# Tuning a nanobody against a HicA family protein

The starting design is a 124-residue nanobody aimed at a Streptococcaceae protein from the HicA family of toxin-antitoxin systems. Its structures and all effects on binding are a prediction model's estimates, not measurements.

Target: MGKEKELQKIKDNPKSVTPERLESLCKKYGFMWKQGTNHSITSHALLEESYPIPRHKPIKPVYVKKVIKMIEKVIELEEGLSDER

Starting nanobody: QVKLEESGGGSVQTGGSLRLTCAASGRTRSIISMGWFRQAPGKEREFVSGIAMRSPLTGYADSVKGRFTISRDNAKNTVDLQMNSLKPEDTAIYYCAALKTSAPFEDADEYSYWGQGTQVTVSS

This is the structural model for those sequences.
Amino acid sequence: MGKEKELQKIKDNPKSVTPERLESLCKKYGFMWKQGTNHSITSHALLEESYPIPRHKPIKPVYVKKVIKMIEKVIELEEGLSDER
Amino acid sequence: QVKLEESGGGSVQTGGSLRLTCAASGRTRSIISMGWFRQAPGKEREFVSGIAMRSPLTGYADSVKGRFTISRDNAKNTVDLQMNSLKPEDTAIYYCAALKTSAPFEDADEYSYWGQGTQVTVSS
């Protein structure tokens, strides 16, 4: 399953997202994922800020939705860079 | 294209310091991240440090964290690696590399351009 289809599935149903599934999707979009004591931290070379995600299971939808917005921002930024290539 | 040129390698004693510089030339505006990798004889190439060119993000391998510092100068198109508290285990050829795609710093297979390498030797 391509990363674009997985992104859409998670957008359609953010309530059932496991930490492992979200981490896998983020890595496909070039995010770094670092596990800490109380939070995982995800980051991307195109984004100014990292985002901490509580390690509770399941992931609350508010965190899933924020990560989705970060992925969408990366997609937008990558499209802007393609004109420089 | 992009060309990368490392400088600053050499020999030092345990506990010493070296500063590596990577100069990028050519179509550098497409570079998203730059990284340092190293390879000791008989070992696989390993990630050392990475830096984003368009955000403040940096990253370090656990083995160098606290001892090495990566920095950039976008006006000069350079990336430096300040290496402090050097150990014999740090002996390797150090390679600068450039990423044009969205990928984690440590994903060596994703890097499109590589420098020639510079030798760092740390003696006891």
């Amino acid at each position: 399953m391509g990363k674009e289809k997985e992104l859409q599935k998670i957008k359609d149903n953010p309530k059932s997202v496991t930490p492992e599934r979200l981490e896998s999707l983020c890595k496909k979009y070039g995010f770094m994922w670092k596990q800490g004591t109380n939070h995982s931290i995800t980051s991307h070379a195109l984004l100014e800020e990292s985002y901490p995600i509580p390690r509770h299971k399941p992931i609350k939808p508010v965190y899933v939705k924020k990560v989705i917005k970060m992925i969408e921002k990366v997609i937008e930024l990558e499209e802007g860079l393609s004109d420089e290539r | 294209q992009v060309k990368l040129e490392e400088s600053g390698g050499g020999s030092v004693q345990t506990g010493g310091s070296l500063r590596l510089t990577c100069a990028a030339s050519g179509r550098t505006r497409s570079i998203i991240s730059m990284g340092w990798f190293r390879q000791a004889p008989g070992k696989e190439r390993e990630f050392v440090s990475g830096i984003a060119m368009r955000s403040p993000l940096t990253g370090y391998a656990d083995s160098v964290k606290g001892r090495f510092t990566i920095s950039r100068d976008n006006a000069k198109n350079t990336v430096d690696l300040q290496m402090n508290s050097l150990k014999p285990e740090d002996t390797a050829i150090y390679y600068c590399a450039a990423l044009k795609t969205s990928a984690p710093f440590e994903d060596a297979d994703e890097y499109s351009y590589w420098g020639q390498g510079t030798q760092v030797t740390v003696s006891s």

Numbering runs sequentially along each chain, without an antibody scheme. The nanobody's CDR2 lies along the target's Ser43–Glu48 stretch, with Leu57 also reaching target Met32. In CDR3, Ser102 hydrogen-bonds to target His44 and Glu78, while Pro104 and Phe105 rest on target Gly30 and Met32. From CDR1, Ile32 meets target Leu46 and Leu81. Binder Arg27, Arg54 and Lys100 make polar contacts near the target's C-terminus.

Each step alters the running best, initially this design, and is judged against it.

## 1. Ser33 in CDR1

Under Ser33→Arg, the interface is predicted to become much weaker. The serine only grazes target Ala45, and with arginine no reliable binding arrangement emerges. A long, charged side chain probably lacks room here.

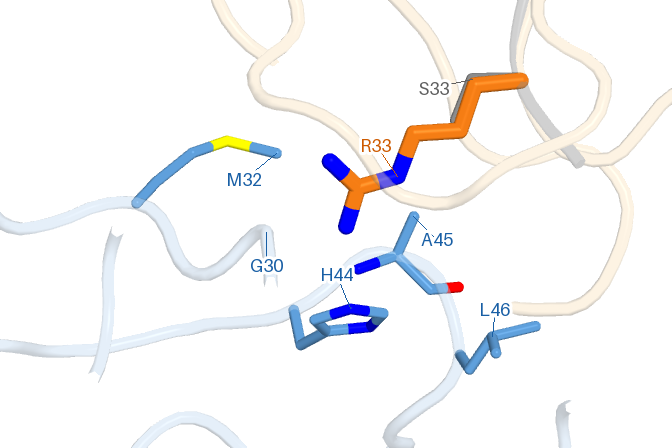
Ser33→Arg overlaid on the earlier pose near target His44, Ala45 and Leu46, with the old side chain gray, the new orange and target residues blue. In every panel, a dashed line is a polar contact in that particular model; the text counts only contacts that most of the models share.

## 2. Leu57 and Ala103

The predicted verdict on Leu57→Gly/Ala103→Val is strongly destabilizing for binding, with no convincing complex. Glycine removes the side chain that lies against target Met32, Ser43 and His44, while valine adds bulk near target Gly30. Either could be responsible.

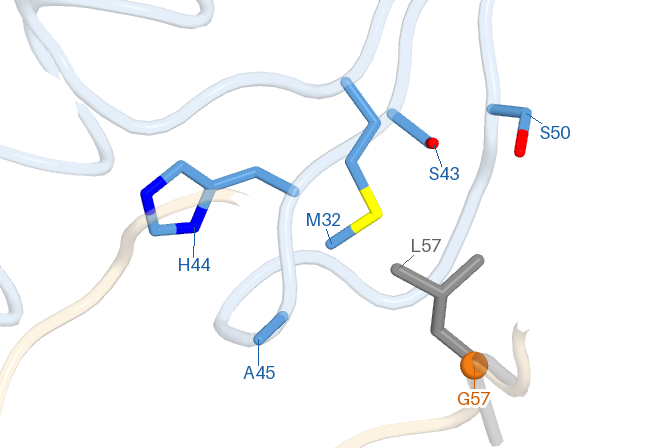
Leu57→Gly overlaid on the earlier pose, beside target Met32, Ser43 and His44.

## 3. Glu110 in CDR3

Glu110→Lys is predicted to improve binding and joins the running best. Although the charge reverses, neither side chain touches the target consistently, so contacts do not explain the gain.

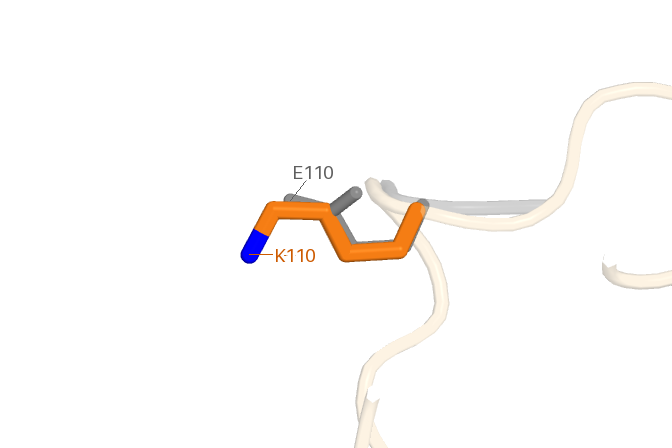
Glu110→Lys, with no target residue near enough to draw.

## 4. Ser55 in CDR2

Under Ser55→Thr, the modelled interface becomes neither stronger nor weaker, so serine stays. In the running best, it hydrogen-bonds to the backbone of target Ala45 and Leu47. Threonine keeps the Ala45 bond and nestles against target Leu46, Leu47 and Glu48, but the Leu47 bond goes, as does binder Pro56's contact with Glu48. The gains and losses seem to cancel.

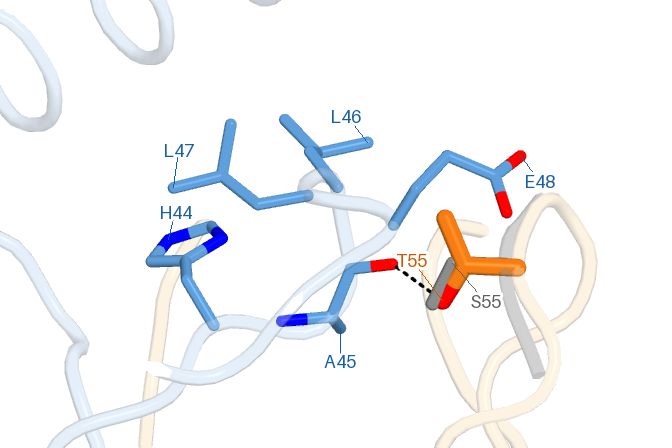
Ser55→Thr beside target Ala45, Leu46, Leu47 and Glu48.

## 5. Ser55, Leu57 and Pro104

Ser55→Gly/Leu57→Tyr/Pro104→Ser comes out as severely destabilizing for predicted binding, and its placement is uncertain. It removes a hydrogen-bonding hydroxyl, swaps a well-packed leucine for a larger ring, and loses the rigid proline over target Gly30. These effects cannot be separated.

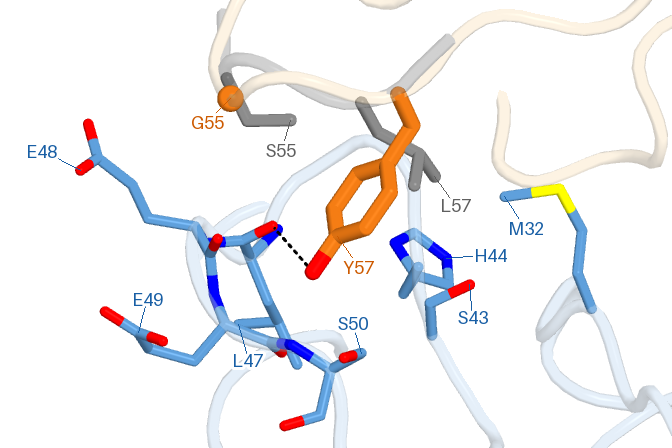
Leu57→Tyr and Ser55→Gly near target Met32, Ser43, His44 and Leu47.

## 6. Ser55, Lys100 and Glu106

Ser55→Thr/Lys100→Ile/Glu106→Asp is expected to improve binding, and all three are carried forward. Thr55 makes the same trade as in step 4. Position 100 has no stable target contact with either residue, and shortening Glu106 removes a faint touch on target Met32. Since threonine alone was neutral, the gain presumably involves the other substitutions or the combination, though contacts do not show how.

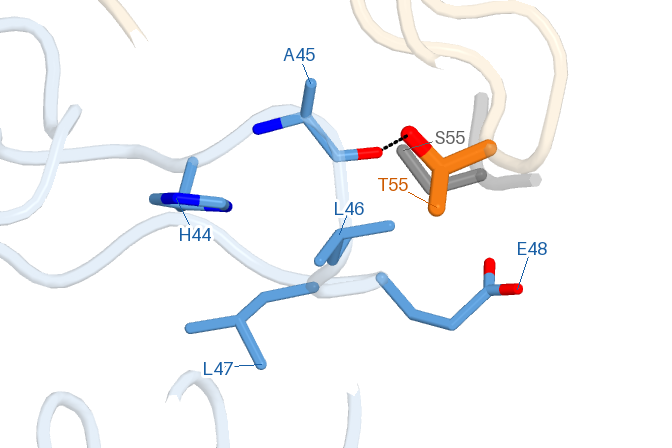
Ser55→Thr against the target's His44–Glu48 loop.

## 7. Arg27, Thr55 and Phe105

Under Arg27→His/Thr55→Trp/Phe105→Met, the computed interface becomes weaker. Histidine gives up a marginal contact with target Arg85, while methionine still covers target Met32. Tryptophan lies on the same loop as threonine but hydrogen-bonds to the backbone of target Leu46 instead of Ala45. Binder Ser102 gains packing against target Glu78, and binder Leu57 leaves Met32. The large ring may shift CDR2, but it is not tested alone.

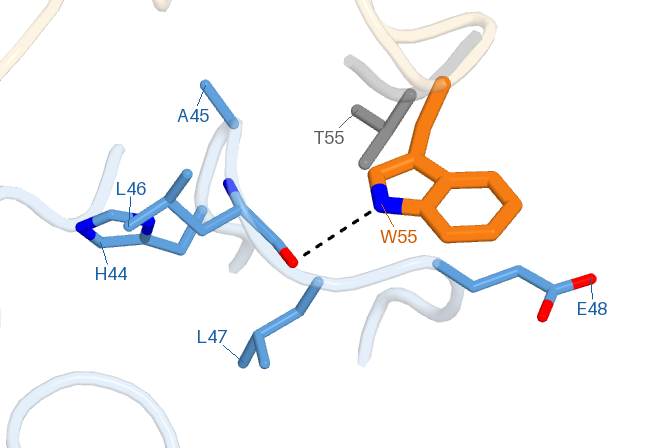
Thr55→Trp beside target Ala45, Leu46, Leu47 and Glu48.

## 8. Arg27, Thr55 and Ala103

For Arg27→Asp/Thr55→Lys/Ala103→Asn, the prediction is a large loss of binding, with no dependable docking. Aspartate reverses a charge near target Arg85, lysine removes the hydroxyl suited to target Ala45's backbone, and asparagine enlarges the residue beside target Gly30. Any of them might contribute.

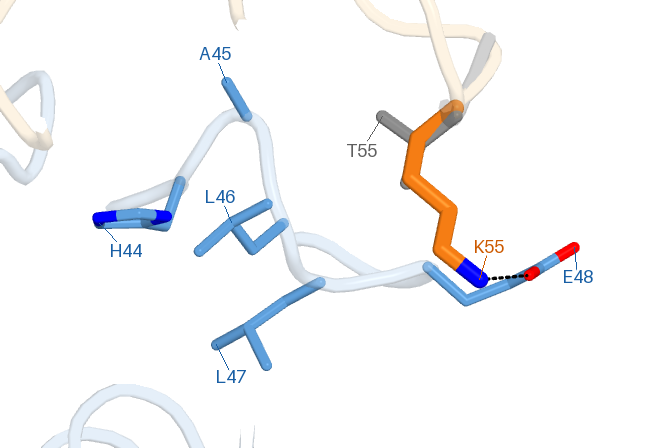
Thr55→Lys alongside target His44 through Glu48.

## 9. Ile32, Thr55 and Ala103

Ile32→Trp/Thr55→Tyr/Ala103→Tyr is predicted to weaken binding sharply, leaving no credible complex. Large aromatic rings replace the isoleucine against target Leu46 and Leu81, the threonine on the target's Ala45 loop, and the alanine by target Gly30. Crowding is a plausible cause.

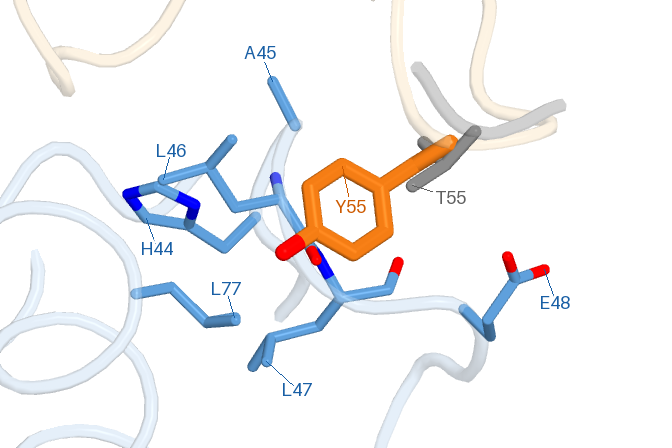
Thr55→Tyr overlaid on the earlier pose, near target Ala45 through Glu48.

## 10. Pro104 in CDR3

Under Pro104→Gln, the interface is expected to stay about as strong, and proline is retained. Proline touches target Gly30, whereas glutamine also reaches target Lys27, Phe31 and Met32 and hydrogen-bonds to the Phe31 backbone. Binder Thr55 gains packing on target Ala45, and binder Asp106 meets Met32 as Leu57 leaves it. Lost loop rigidity may offset the broader contact.

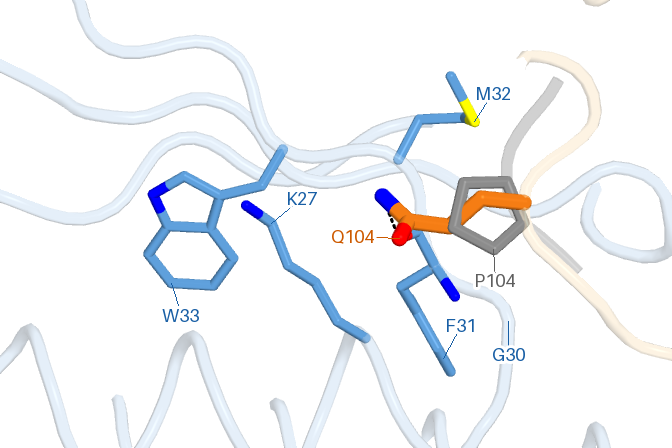
Pro104→Gln beside target Lys27, Gly30, Phe31 and Met32.

## 11. Ala52, Thr55 and Pro104

The modelled verdict on Ala52→Leu/Thr55→Tyr/Pro104→Ala is heavily destabilizing, and the nanobody finds no trustworthy position. Ala52 sits against target Ala45, whose backbone Thr55 bonds to, so enlarging both could push CDR2 away. Losing the proline may also matter.

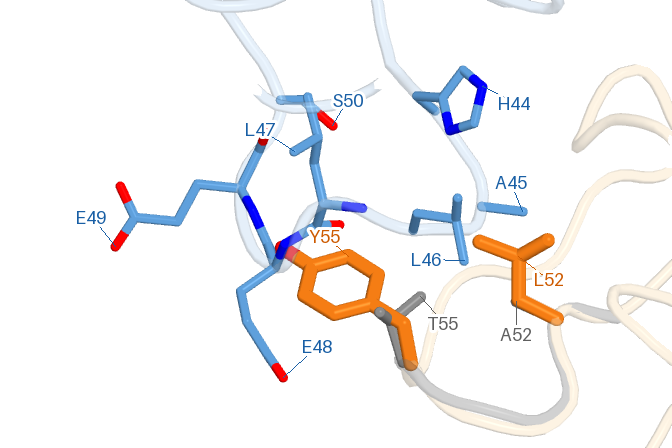
Thr55→Tyr and Ala52→Leu overlaid on the earlier pose, along target His44 through Ser50.

## 12. Ser102 in CDR3

Ser102→Trp greatly weakens predicted binding, with no well-defined complex. Serine's small hydroxyl, able to both donate and accept hydrogen bonds, links target His44 and Glu78. Tryptophan probably cannot fit or reproduce that link.

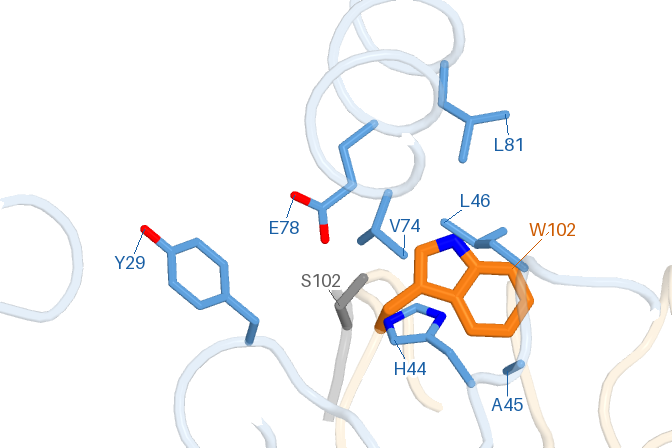
Ser102→Trp overlaid on the earlier pose, among target Tyr29, His44, Val74 and Glu78.

## 13. Leu57 in CDR2

Under Leu57→Arg, the modelled interface becomes weaker. Arginine keeps contact with target Ser43, leaves target Met32 and His44, and hydrogen-bonds to the backbone of target Leu47 and Glu48. Those bonds apparently do not repay the cost of confining a long, charged side chain where a compact hydrophobic one sat.

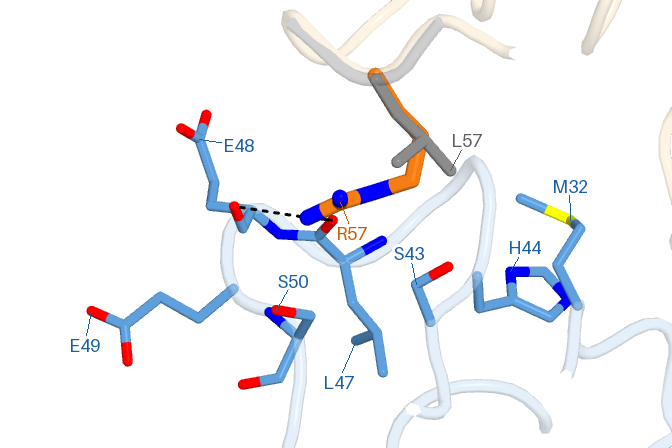
Leu57→Arg near target Met32, Ser43, Leu47 and Glu48.

## 14. Ile100 and Ser112

Ile100→Thr/Ser112→Ala is computed to be roughly neutral for binding and is not kept. Neither CDR3 position makes lasting contact with the target before or after, which fits the result.

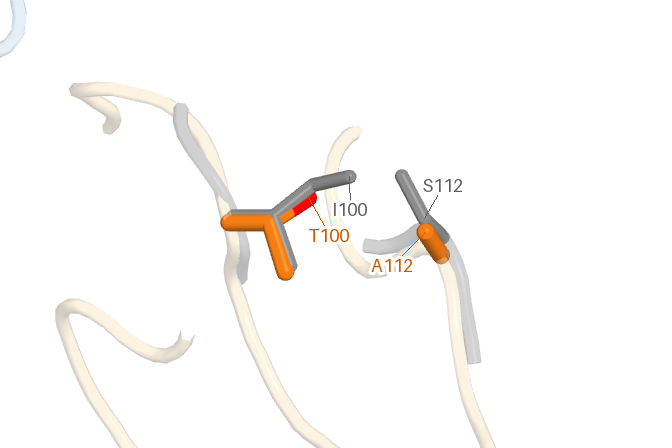
Ile100→Thr and Ser112→Ala, with no target residue within drawing range.

## 15. Thr55 and Leu57

Thr55→Arg/Leu57→Tyr is expected to weaken binding drastically, and no reliable arrangement is found. Target Glu48 offers a nearby negative charge, but arginine sacrifices threonine's short-range bond to target Ala45, while tyrosine adds bulk by target Ser43. Together they may overfill the space under CDR2.

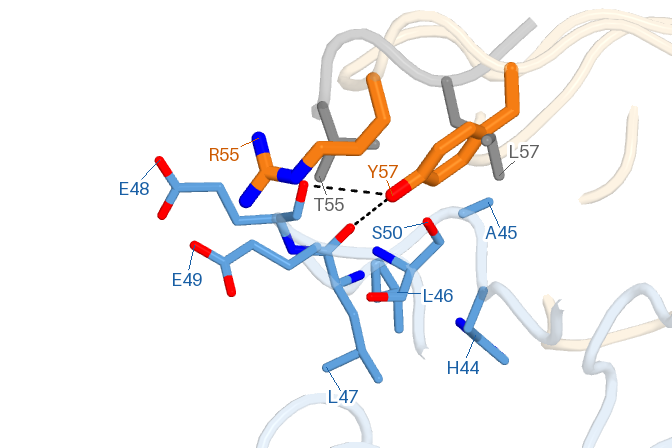
Leu57→Tyr and Thr55→Arg along target His44 through Ser50.

## 16. Met34 and Leu57

Under Met34→Val/Leu57→Ile, the predicted interface becomes stronger, and both enter the running best. Binder position 34, in CDR1, has no regular target contact either way. Ile57 keeps target Ser43 but releases target Met32 and His44. Meanwhile, binder Pro56 returns to target Glu48, and framework Asp62 forms a salt bridge with target Lys34. The nanobody may be seated slightly differently, though neither substitution can be credited alone.

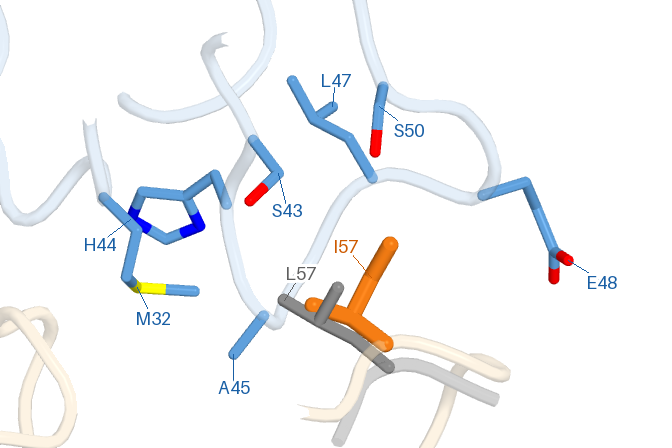
Leu57→Ile beside target Met32, Ser43 and His44.

## 17. Ala103 in CDR3

The computed verdict on Ala103→Gly is strongly destabilizing for binding. Alanine brushes target Gly30 and Met32, and glycine brushes only Gly30. So small a contact change hardly explains the loss. Glycine's flexibility may loosen the loop that presents binder Ser102.

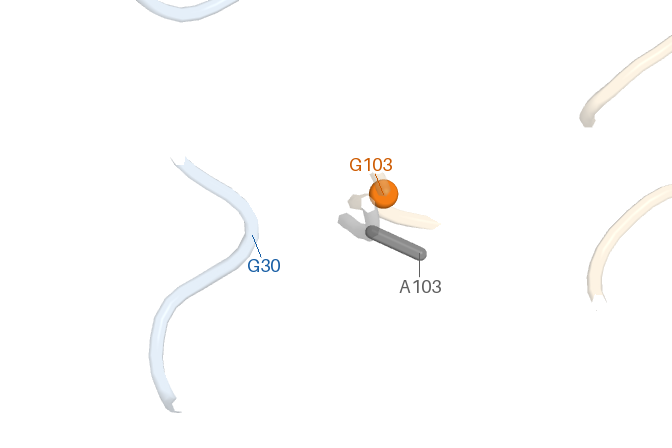
Ala103→Gly next to target Gly30.

## 18. Ile57 in CDR2

Ile57→Phe is predicted to weaken binding greatly. The ring keeps target Ser43 and reaches target Met32, as does binder Asp106, while binder Ser102 adds a backbone-mediated hydrogen bond with target Glu78. However, binder Pro56 leaves target Glu48, and the salt bridge from binder Asp62 to target Lys34 breaks. The larger side chain seems to disturb how CDR2 sits.

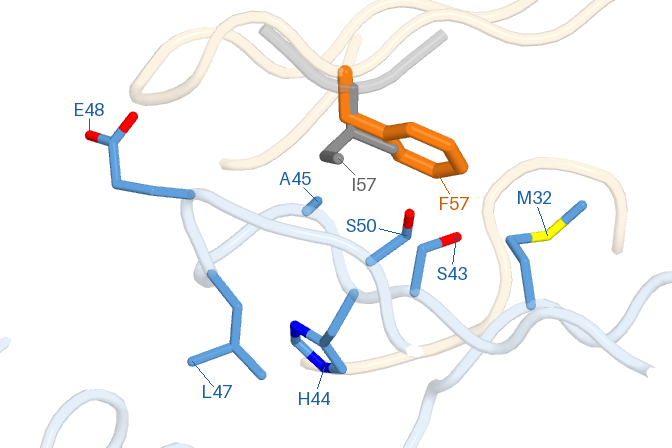
Ile57→Phe near target Met32, Ser43 and Glu48.

## 19. Arg54 and Ser102

Under Arg54→Leu/Ser102→Leu, the interface is expected to become far weaker. Position 54 only skims target Leu46, Glu48 and Leu81 with either residue. Leu102 presses against target His44, Leu46 and Glu78 without serine's hydrogen bonds, and binder Ile32 loses its hold on Leu46 and Leu81. Given step 12, position 102 is the likelier cause, although this pair does not isolate it.

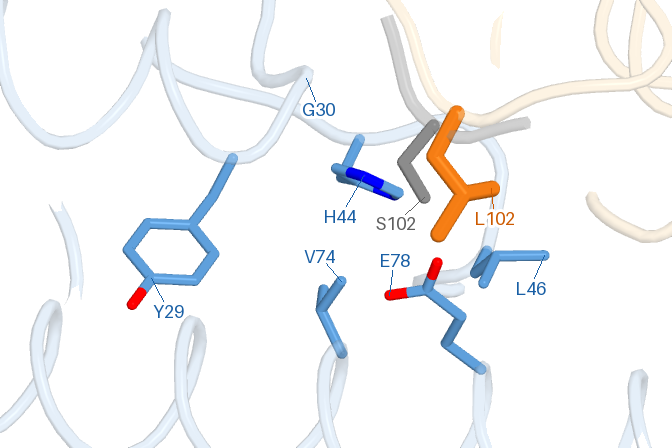
Ser102→Leu among target His44, Leu46, Val74 and Glu78.

## The resulting design

The overall best is the design from step 16, carrying Met34→Val/Ser55→Thr/Leu57→Ile/Lys100→Ile/Glu106→Asp/Glu110→Lys. It is predicted to bind far better than the start, with a confidently modelled interface.

Final nanobody: QVKLEESGGGSVQTGGSLRLTCAASGRTRSIISVGWFRQAPGKEREFVSGIAMRTPITGYADSVKGRFTISRDNAKNTVDLQMNSLKPEDTAIYYCAALITSAPFDDADKYSYWGQGTQVTVSS

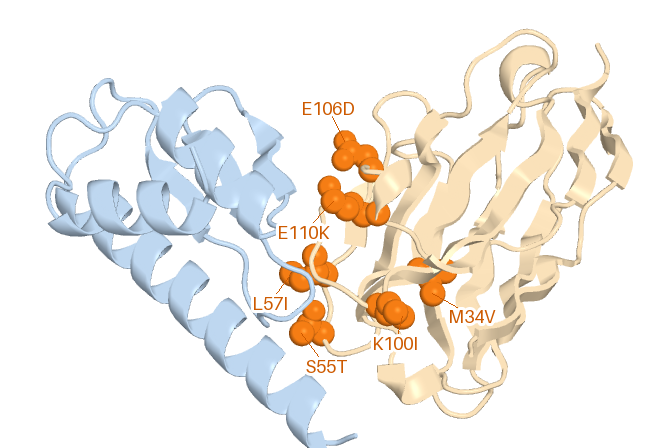
The whole final complex, with the target pale blue, the binder pale orange and side chains that differ from the start as orange spheres.

## What this target wants

The predictions favor compact side chains along the target's Ser43–Glu48 stretch. In the binder, that means a small Ala52 against target Ala45, serine or threonine at 55 to bond with its backbone, Pro56 by target Glu48, and isoleucine or leucine at 57 over target Ser43. Binder Ile32 supplies hydrophobic contact with target Leu46 and Leu81. Framework Asp62 pairs with target Lys34, although binder Lys65 remains a like charge nearby.

In CDR3, they favor the small, polar Ser102 between target His44 and Glu78, followed by alanine at 103. Position 104 accepts proline or glutamine over target Gly30, and the best design keeps Phe105 on target Met32.

The substitutions to avoid are arginine at 33, glycine at 103, bulky hydrophobic residues at 102, and aromatic or long, charged residues at 55 and 57, though the evidence against those at 55 comes only from combinations. Extra contacts do not guarantee better predicted binding, and every improving step includes a position with no consistent target contact, so such positions deserve exploring too.